User: The target is an LXG domain-containing protein from Schleiferilactobacillus.

Target sequence: MVKAQQKYLFYAKTINDVVEGITDIQEKMDPDYQQVKNAINDDTVGDIPEDKYFSIIENFTKGTNGYRDLETKLEKSTVPARLMGNHHLLVGAFKAFVAGCQAMIDSMHDDRTVDVKAFQAAEAAQDKATDDIGKYLGRVDQLV

Starting antibody Fv: VH: QITLKESGPTLVKPTQTLTLTCTFSGFSRAYKFLSDSWIRQPPGKALEWLASISFTGRQFYNPSLKSRLTVTKDTSKNQVVLTMTNMDPVDTATYYCAREGKKTLAYWGQGTLVTVSS VL: DIQMTQSPSSLSTSVGDRVTITCRASQDISNKLAWYQQKPGKAPKLLIYDASKLRSGVASRFSGSGSGTDFTFTISSLQPEDVATYFCQQAYSYPLTFGQGTKLEIK

Advisor: All structures and outcomes here are predictions, not measurements. Numbering is sequential along each chain, with H: and L: marking the antibody's heavy and light chains and target residues left unprefixed.

User: Is it true that H:R29K with H:F33S would leave binding unaffected?

Advisor: No, predicted binding drops sharply. In the starting CDR-H1 loop, H:R29 lies against Y33, hydrogen-bonds to Q126 and the E123 backbone, and forms a salt bridge with D127. H:F33 rests on I22, T130 and I133. The mutant cannot be placed reliably on the target, and this pair alone does not show which substitution is responsible.

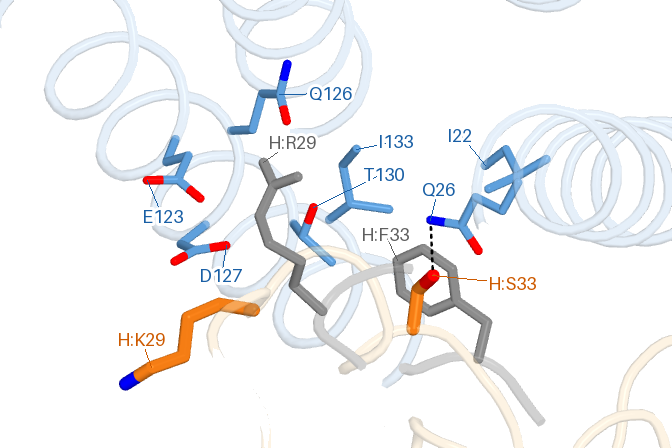
H:R29K and H:F33S near I22, Q126, D127 and I133, with old side chains gray, new ones orange and target residues blue. Each close-up shows one of several predicted models, with close polar atoms joined by dashes; the description keeps to bonds found in a majority of the models.

User: Good or bad for binding: H:F55I?

Advisor: Very bad, by prediction. H:F55 in CDR-H2 covers the hydrophobic V19 and L137, and with isoleucine no dependable bound arrangement emerges. Isoleucine is also hydrophobic, so this patch probably needs the reach or flat face of the ring.

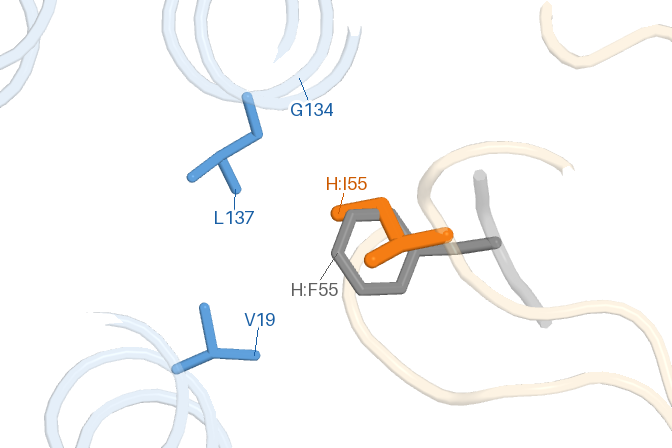
H:F55I beside V19, G134 and L137.

User: What is your best estimate: does H:R58G with L:R55Q strengthen, weaken or preserve binding?

Advisor: It weakens binding, by this estimate. Glycine removes the salt bridge from H:R58 in CDR-H2 to D141, while L:55 in CDR-L2 has no stable target contact before or after. Elsewhere, H:F55 gains contact with G134 and H:R29 stops resting against D127. The lost charge pair is the likeliest cause, though it is not isolated.

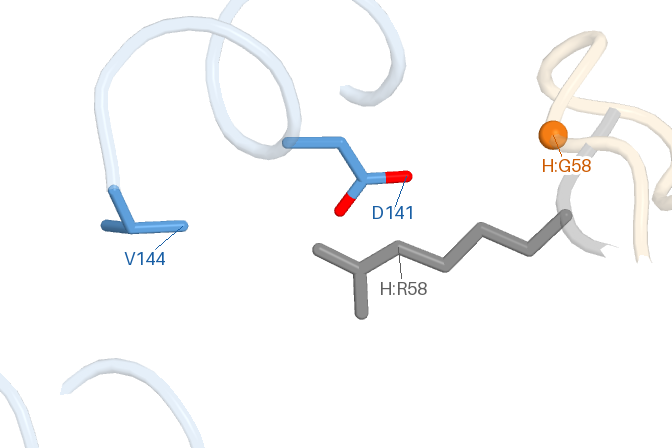
H:R58G with D141 and V144.

User: Would H:R29S, H:K32L and H:R58K together leave binding unaffected?

Advisor: No, binding is expected to fall steeply. The original residues all pair with aspartates: H:R29 with D127, H:K32 with D131 and H:R58 with D141. The mutant has no trustworthy pose to inspect. Stripping positive charge from CDR-H1 plausibly suits this acidic helix poorly, but the individual effects cannot be separated.

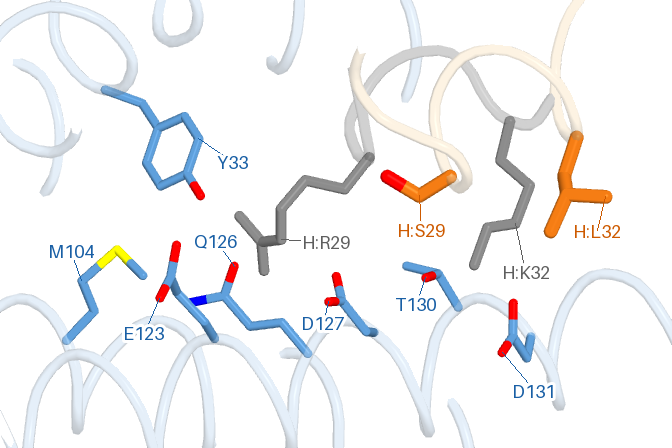
H:R29S and H:K32L laid onto the earlier design's pose, near Y33, Q126, D127 and D131.

User: Is H:F33S on its own good or bad for binding?

Advisor: Very bad, the prediction says. The phenylalanine sits against I22, T130 and I133, and serine here is enough to leave the antibody without a convincing placement. A small polar side chain probably cannot cover those isoleucines.

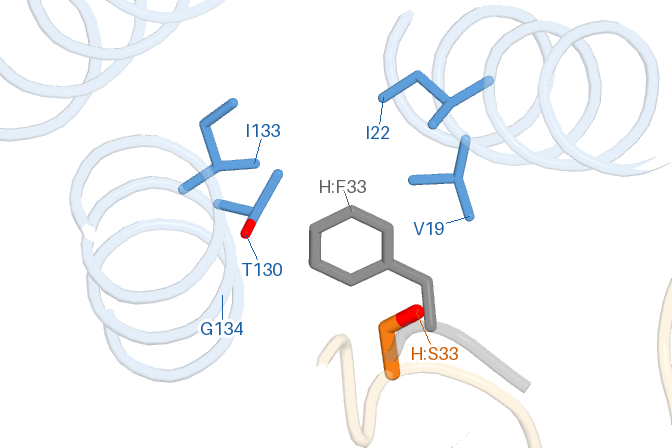
H:F33S laid onto the earlier design's pose, near I22, T130 and I133.

User: Do you expect H:K32I to strengthen, weaken or preserve binding?

Advisor: It is expected to weaken binding greatly. H:K32 in CDR-H1 forms a salt bridge with D131 and hydrogen-bonds to T130 and the D127 backbone. Isoleucine still leans on T130 but makes none of those polar bonds, which suggests that lysine's charged tip is what matters. The starting design remains the best design so far.

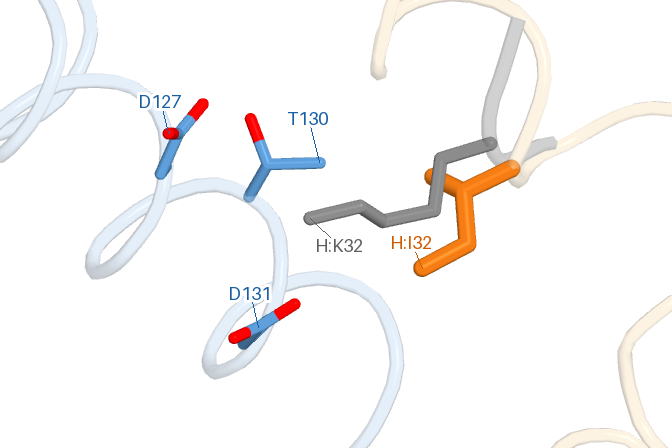
H:K32I with D127, T130 and D131.

User: Is it true that H:A106R would make no difference to binding?

Advisor: No, predicted binding rises. H:A106 in CDR-H3 has no lasting contact with the target, whereas arginine reaches D24 and E27 and forms salt bridges. Neighboring H:Y107 also gains a hydrogen bond to E27. The longer side chain seems to engage an acidic patch beyond alanine's reach. H:A106R is carried forward in the best design so far.

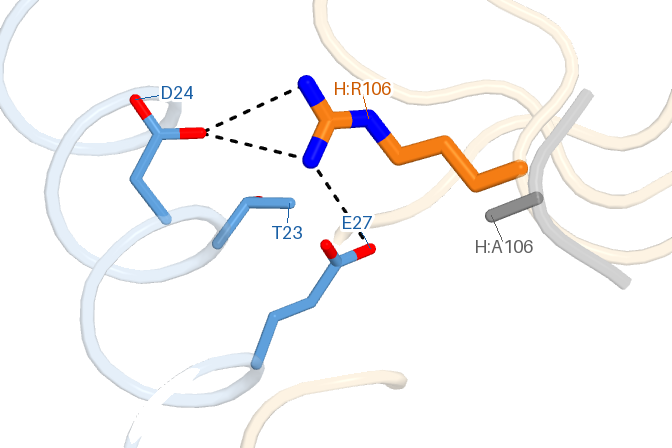
H:A106R beside T23, D24 and E27.

User: Good or bad for binding: H:Y107H?

Advisor: Neither, as predicted binding stays about the same. The tyrosine's hydrogen bond to E27 gives way to a glancing contact from histidine, and H:A30 gains contact with D30. That bond appears to be minor or compensated. The substitution is not kept.

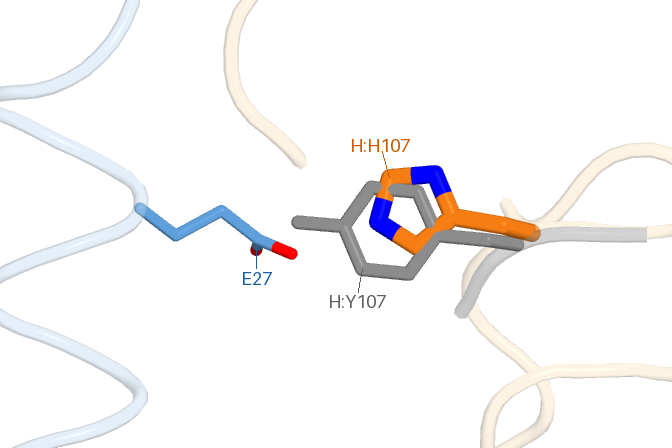
H:Y107H next to E27.

User: Would H:T56R, H:R106K and H:Y107H together strengthen, weaken or preserve binding?

Advisor: They weaken it, by this estimate. H:T56 in CDR-H2 touches G138 and hydrogen-bonds to D141. Arginine there forms a salt bridge with D141, but H:R58 loses its own, so the arginines may be competing for the same carboxylate. H:K106 keeps the bridges to D24 and E27, while H:H107 loses hold of E27. No single substitution can be blamed, and none is kept.

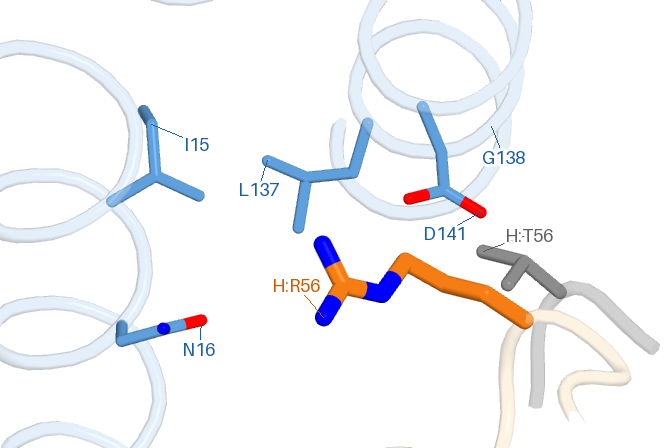
H:T56R near L137, G138 and D141.

User: Would binding be unaffected by H:F33L, L:K53T and L:S93I?

Advisor: No, it is predicted to rise. H:L33 keeps the hydrophobic contacts with I22 and I133, though not the contact with T130. Neither light-chain position engages the target steadily, before or after. H:R29 shifts its salt bridge from D127 to D30 and gains a backbone hydrogen bond with D127, H:Y31 settles against Q26, and H:K32 loses its hydrogen bond to T130.

Leucine may let CDR-H1 seat differently while still covering the isoleucines, but the credit belongs to the set. All three substitutions join H:A106R in the best design so far.

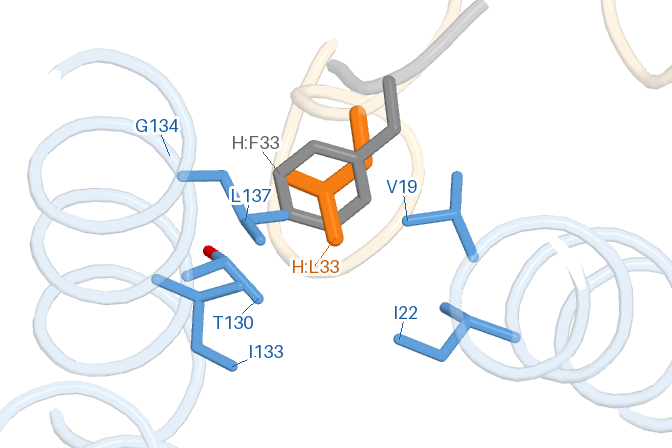
H:F33L among V19, I22, T130 and I133.

User: What is your estimate for H:R29I with L:R55K: stronger, weaker or preserved binding?

Advisor: Weaker, by this estimate. H:I29 lies against F97, Q126 and T130, but gives up arginine's salt bridge to D30, its contact with Y33 and its hydrogen bonds. L:R55 pairs with E27 in the best design so far, and lysine preserves that pairing. The polar losses at H:29 are therefore the more likely cause, though they are not tested alone.

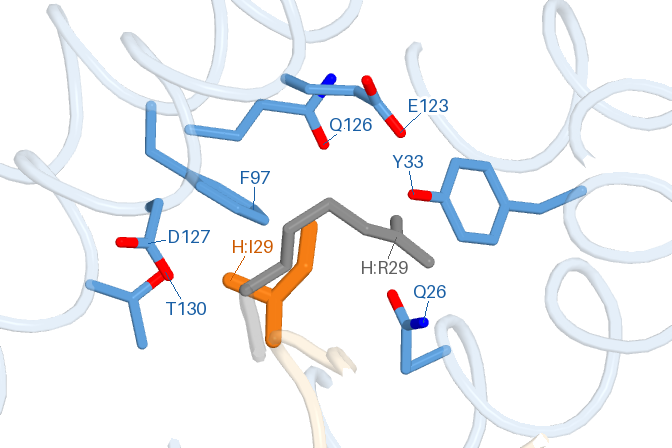
H:R29I with Y33, F97, Q126, D127 and T130.

User: Good or bad for binding: H:S28T with H:R106M?

Advisor: Good, according to the prediction. H:S28 only grazes D127, whereas H:T28 makes a backbone hydrogen bond with Q26. H:R29 gains contact with Q26 too, and H:A30 gains a backbone hydrogen bond with Q26 and contact with I22. Meanwhile, H:M106 gives up the salt bridges to D24 and E27 and merely brushes E27. The bonds from H:R29 to Q126, H:Y31 to D30 and H:K102 to D24 also go.

A closer fit of CDR-H1 around Q26 may outweigh these losses, although neither substitution is isolated. Both are carried into the best design so far.

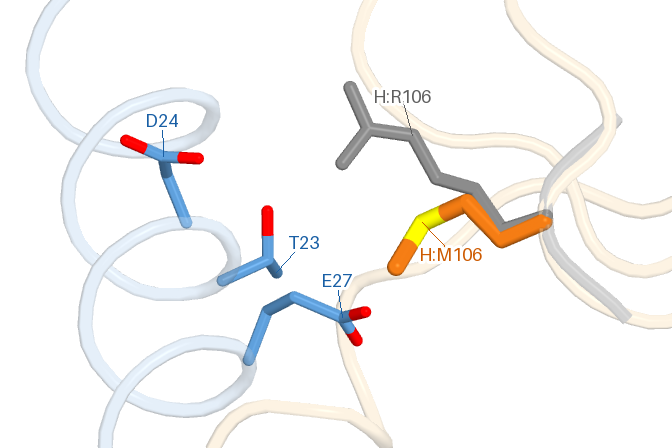
H:R106M beside T23, D24 and E27.

User: Is it true that H:Y31L, H:Y107F and L:R55L would leave binding as it is?

Advisor: No, computed binding drops a long way. H:Y31 lies along Q26 and E27 with hydrogen bonds to both, L:R55 forms a salt bridge with E27, and H:Y107 only skims E27 and D30. The mutant's position on the target is too uncertain to give new contacts. Removing polar partners of E27 is a plausible cause, but each substitution's share is unknown.

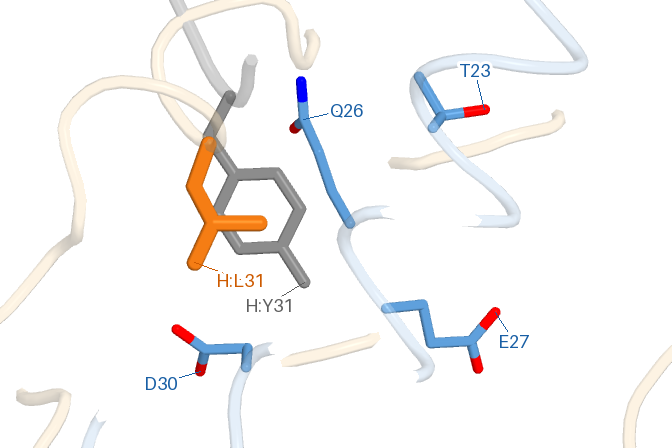
H:Y31L with T23, Q26, E27 and D30.

User: Is H:D36N good or bad for binding?

Advisor: Neither good nor bad, as modelled. Neither residue makes a stable target contact, which probably explains the tolerance, although H:Y31 loses its backbone hydrogen bond with Q26. The best design so far keeps H:D36.

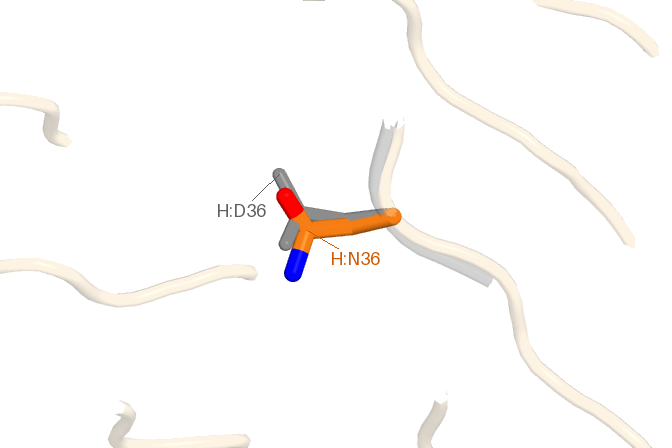
H:D36N, with no target residue close enough to be drawn.

User: Could you estimate whether H:L33T strengthens, weakens or preserves binding?

Advisor: It weakens binding severely, by this estimate. Leucine nestles against I22 and I133, while the shorter, more polar threonine hardly reaches V19, I22 and L137. H:A30 loses contact with I22, and the backbone hydrogen bonds of H:T28 with Q26 and H:R29 with D127 disappear. New bonds from H:R29 to Y33 and Q126, and from H:K102 to D24, do not make up for this. As with serine, the likely problem is too little hydrophobic bulk.

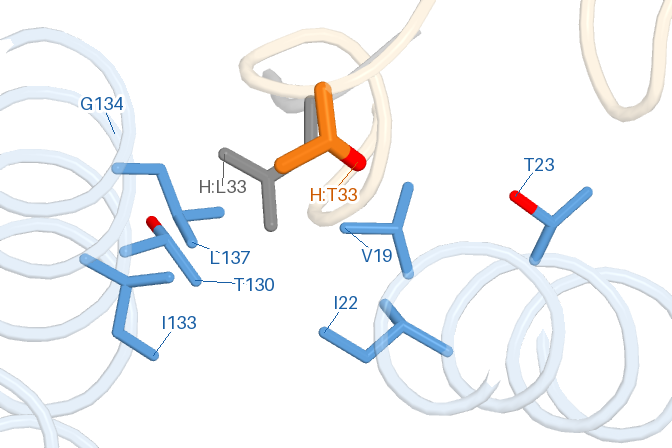
H:L33T among V19, I22, I133 and L137.

User: Would H:K102S with H:M106I leave binding unaffected?

Advisor: No, predicted binding falls markedly. In CDR-H3, serine keeps lysine's contact with E20 and adds a hydrogen bond, while isoleucine, like methionine, scarcely meets E27. These local contacts do not explain the drop. Farther away, H:T28 and H:Y31 lose their backbone hydrogen bonds with Q26, and H:Y31 trades its bond to E27 for one to D30. H:R29 gains a bond to Q126, and L:K32 a salt bridge with E20. A disturbed fit around Q26, or less positive charge near an acidic surface, may contribute.

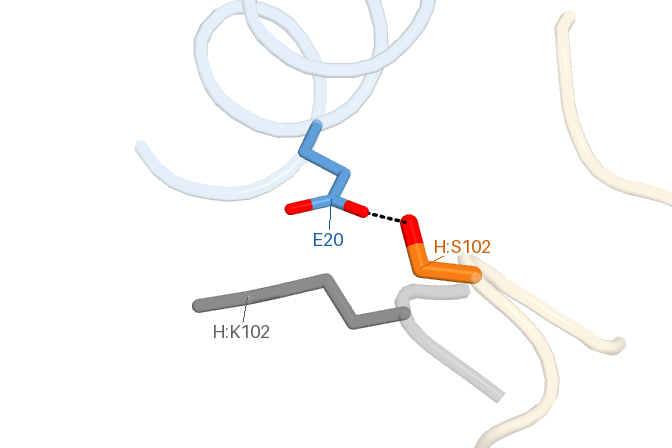
H:K102S next to E20.

User: Which design is best overall?

Advisor: The one carrying H:S28T, H:F33L, H:A106M (by way of arginine), L:K53T and L:S93I. It is predicted to bind far better than the start, with a confidently modelled interface.

Its sequence: VH: QITLKESGPTLVKPTQTLTLTCTFSGFTRAYKLLSDSWIRQPPGKALEWLASISFTGRQFYNPSLKSRLTVTKDTSKNQVVLTMTNMDPVDTATYYCAREGKKTLMYWGQGTLVTVSS VL: DIQMTQSPSSLSTSVGDRVTITCRASQDISNKLAWYQQKPGKAPKLLIYDASTLRSGVASRFSGSGSGTDFTFTISSLQPEDVATYFCQQAYIYPLTFGQGTKLEIK

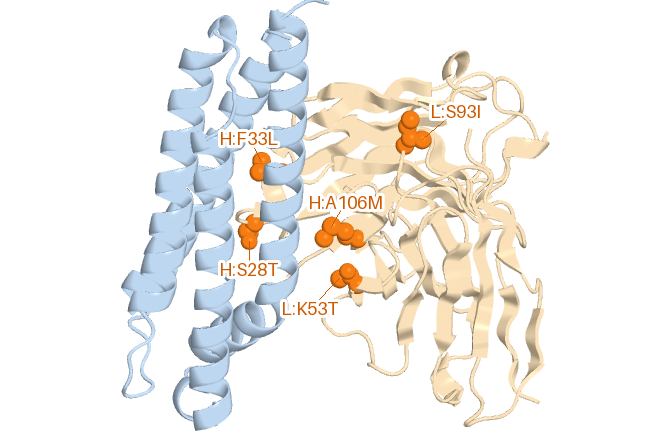
The whole final complex, with the target pale blue, the binder pale orange and side chains that differ from the start as orange spheres.

User: What does this target want from a binder?

Advisor: The predictions favor hydrophobic cover for the nonpolar patch on its helices, with positive and polar partners for the surrounding acids. Single substitutions give the clearest evidence: H:33 needs a sizable hydrophobic side chain such as leucine or phenylalanine against I22 and I133, H:55 favors phenylalanine over isoleucine at V19 and L137, and H:32 favors lysine near D127 and D131.

Combined substitutions suggest, less firmly, keeping H:R29 near D30, H:T56 and H:R58 at D141, H:Y31 and L:R55 at E27, H:K102 near E20, and the backbone hydrogen bonds between CDR-H1 and Q26. Arginine improves on alanine at H:106, but charge there appears dispensable, since methionine serves alongside H:T28.

The predictions argue against small polar residues at H:33, neutral replacements for the basic residues of CDR-H1, and possibly another arginine crowding D141. Extra salt bridges elsewhere do not appear to compensate for poor cover of the hydrophobic patch.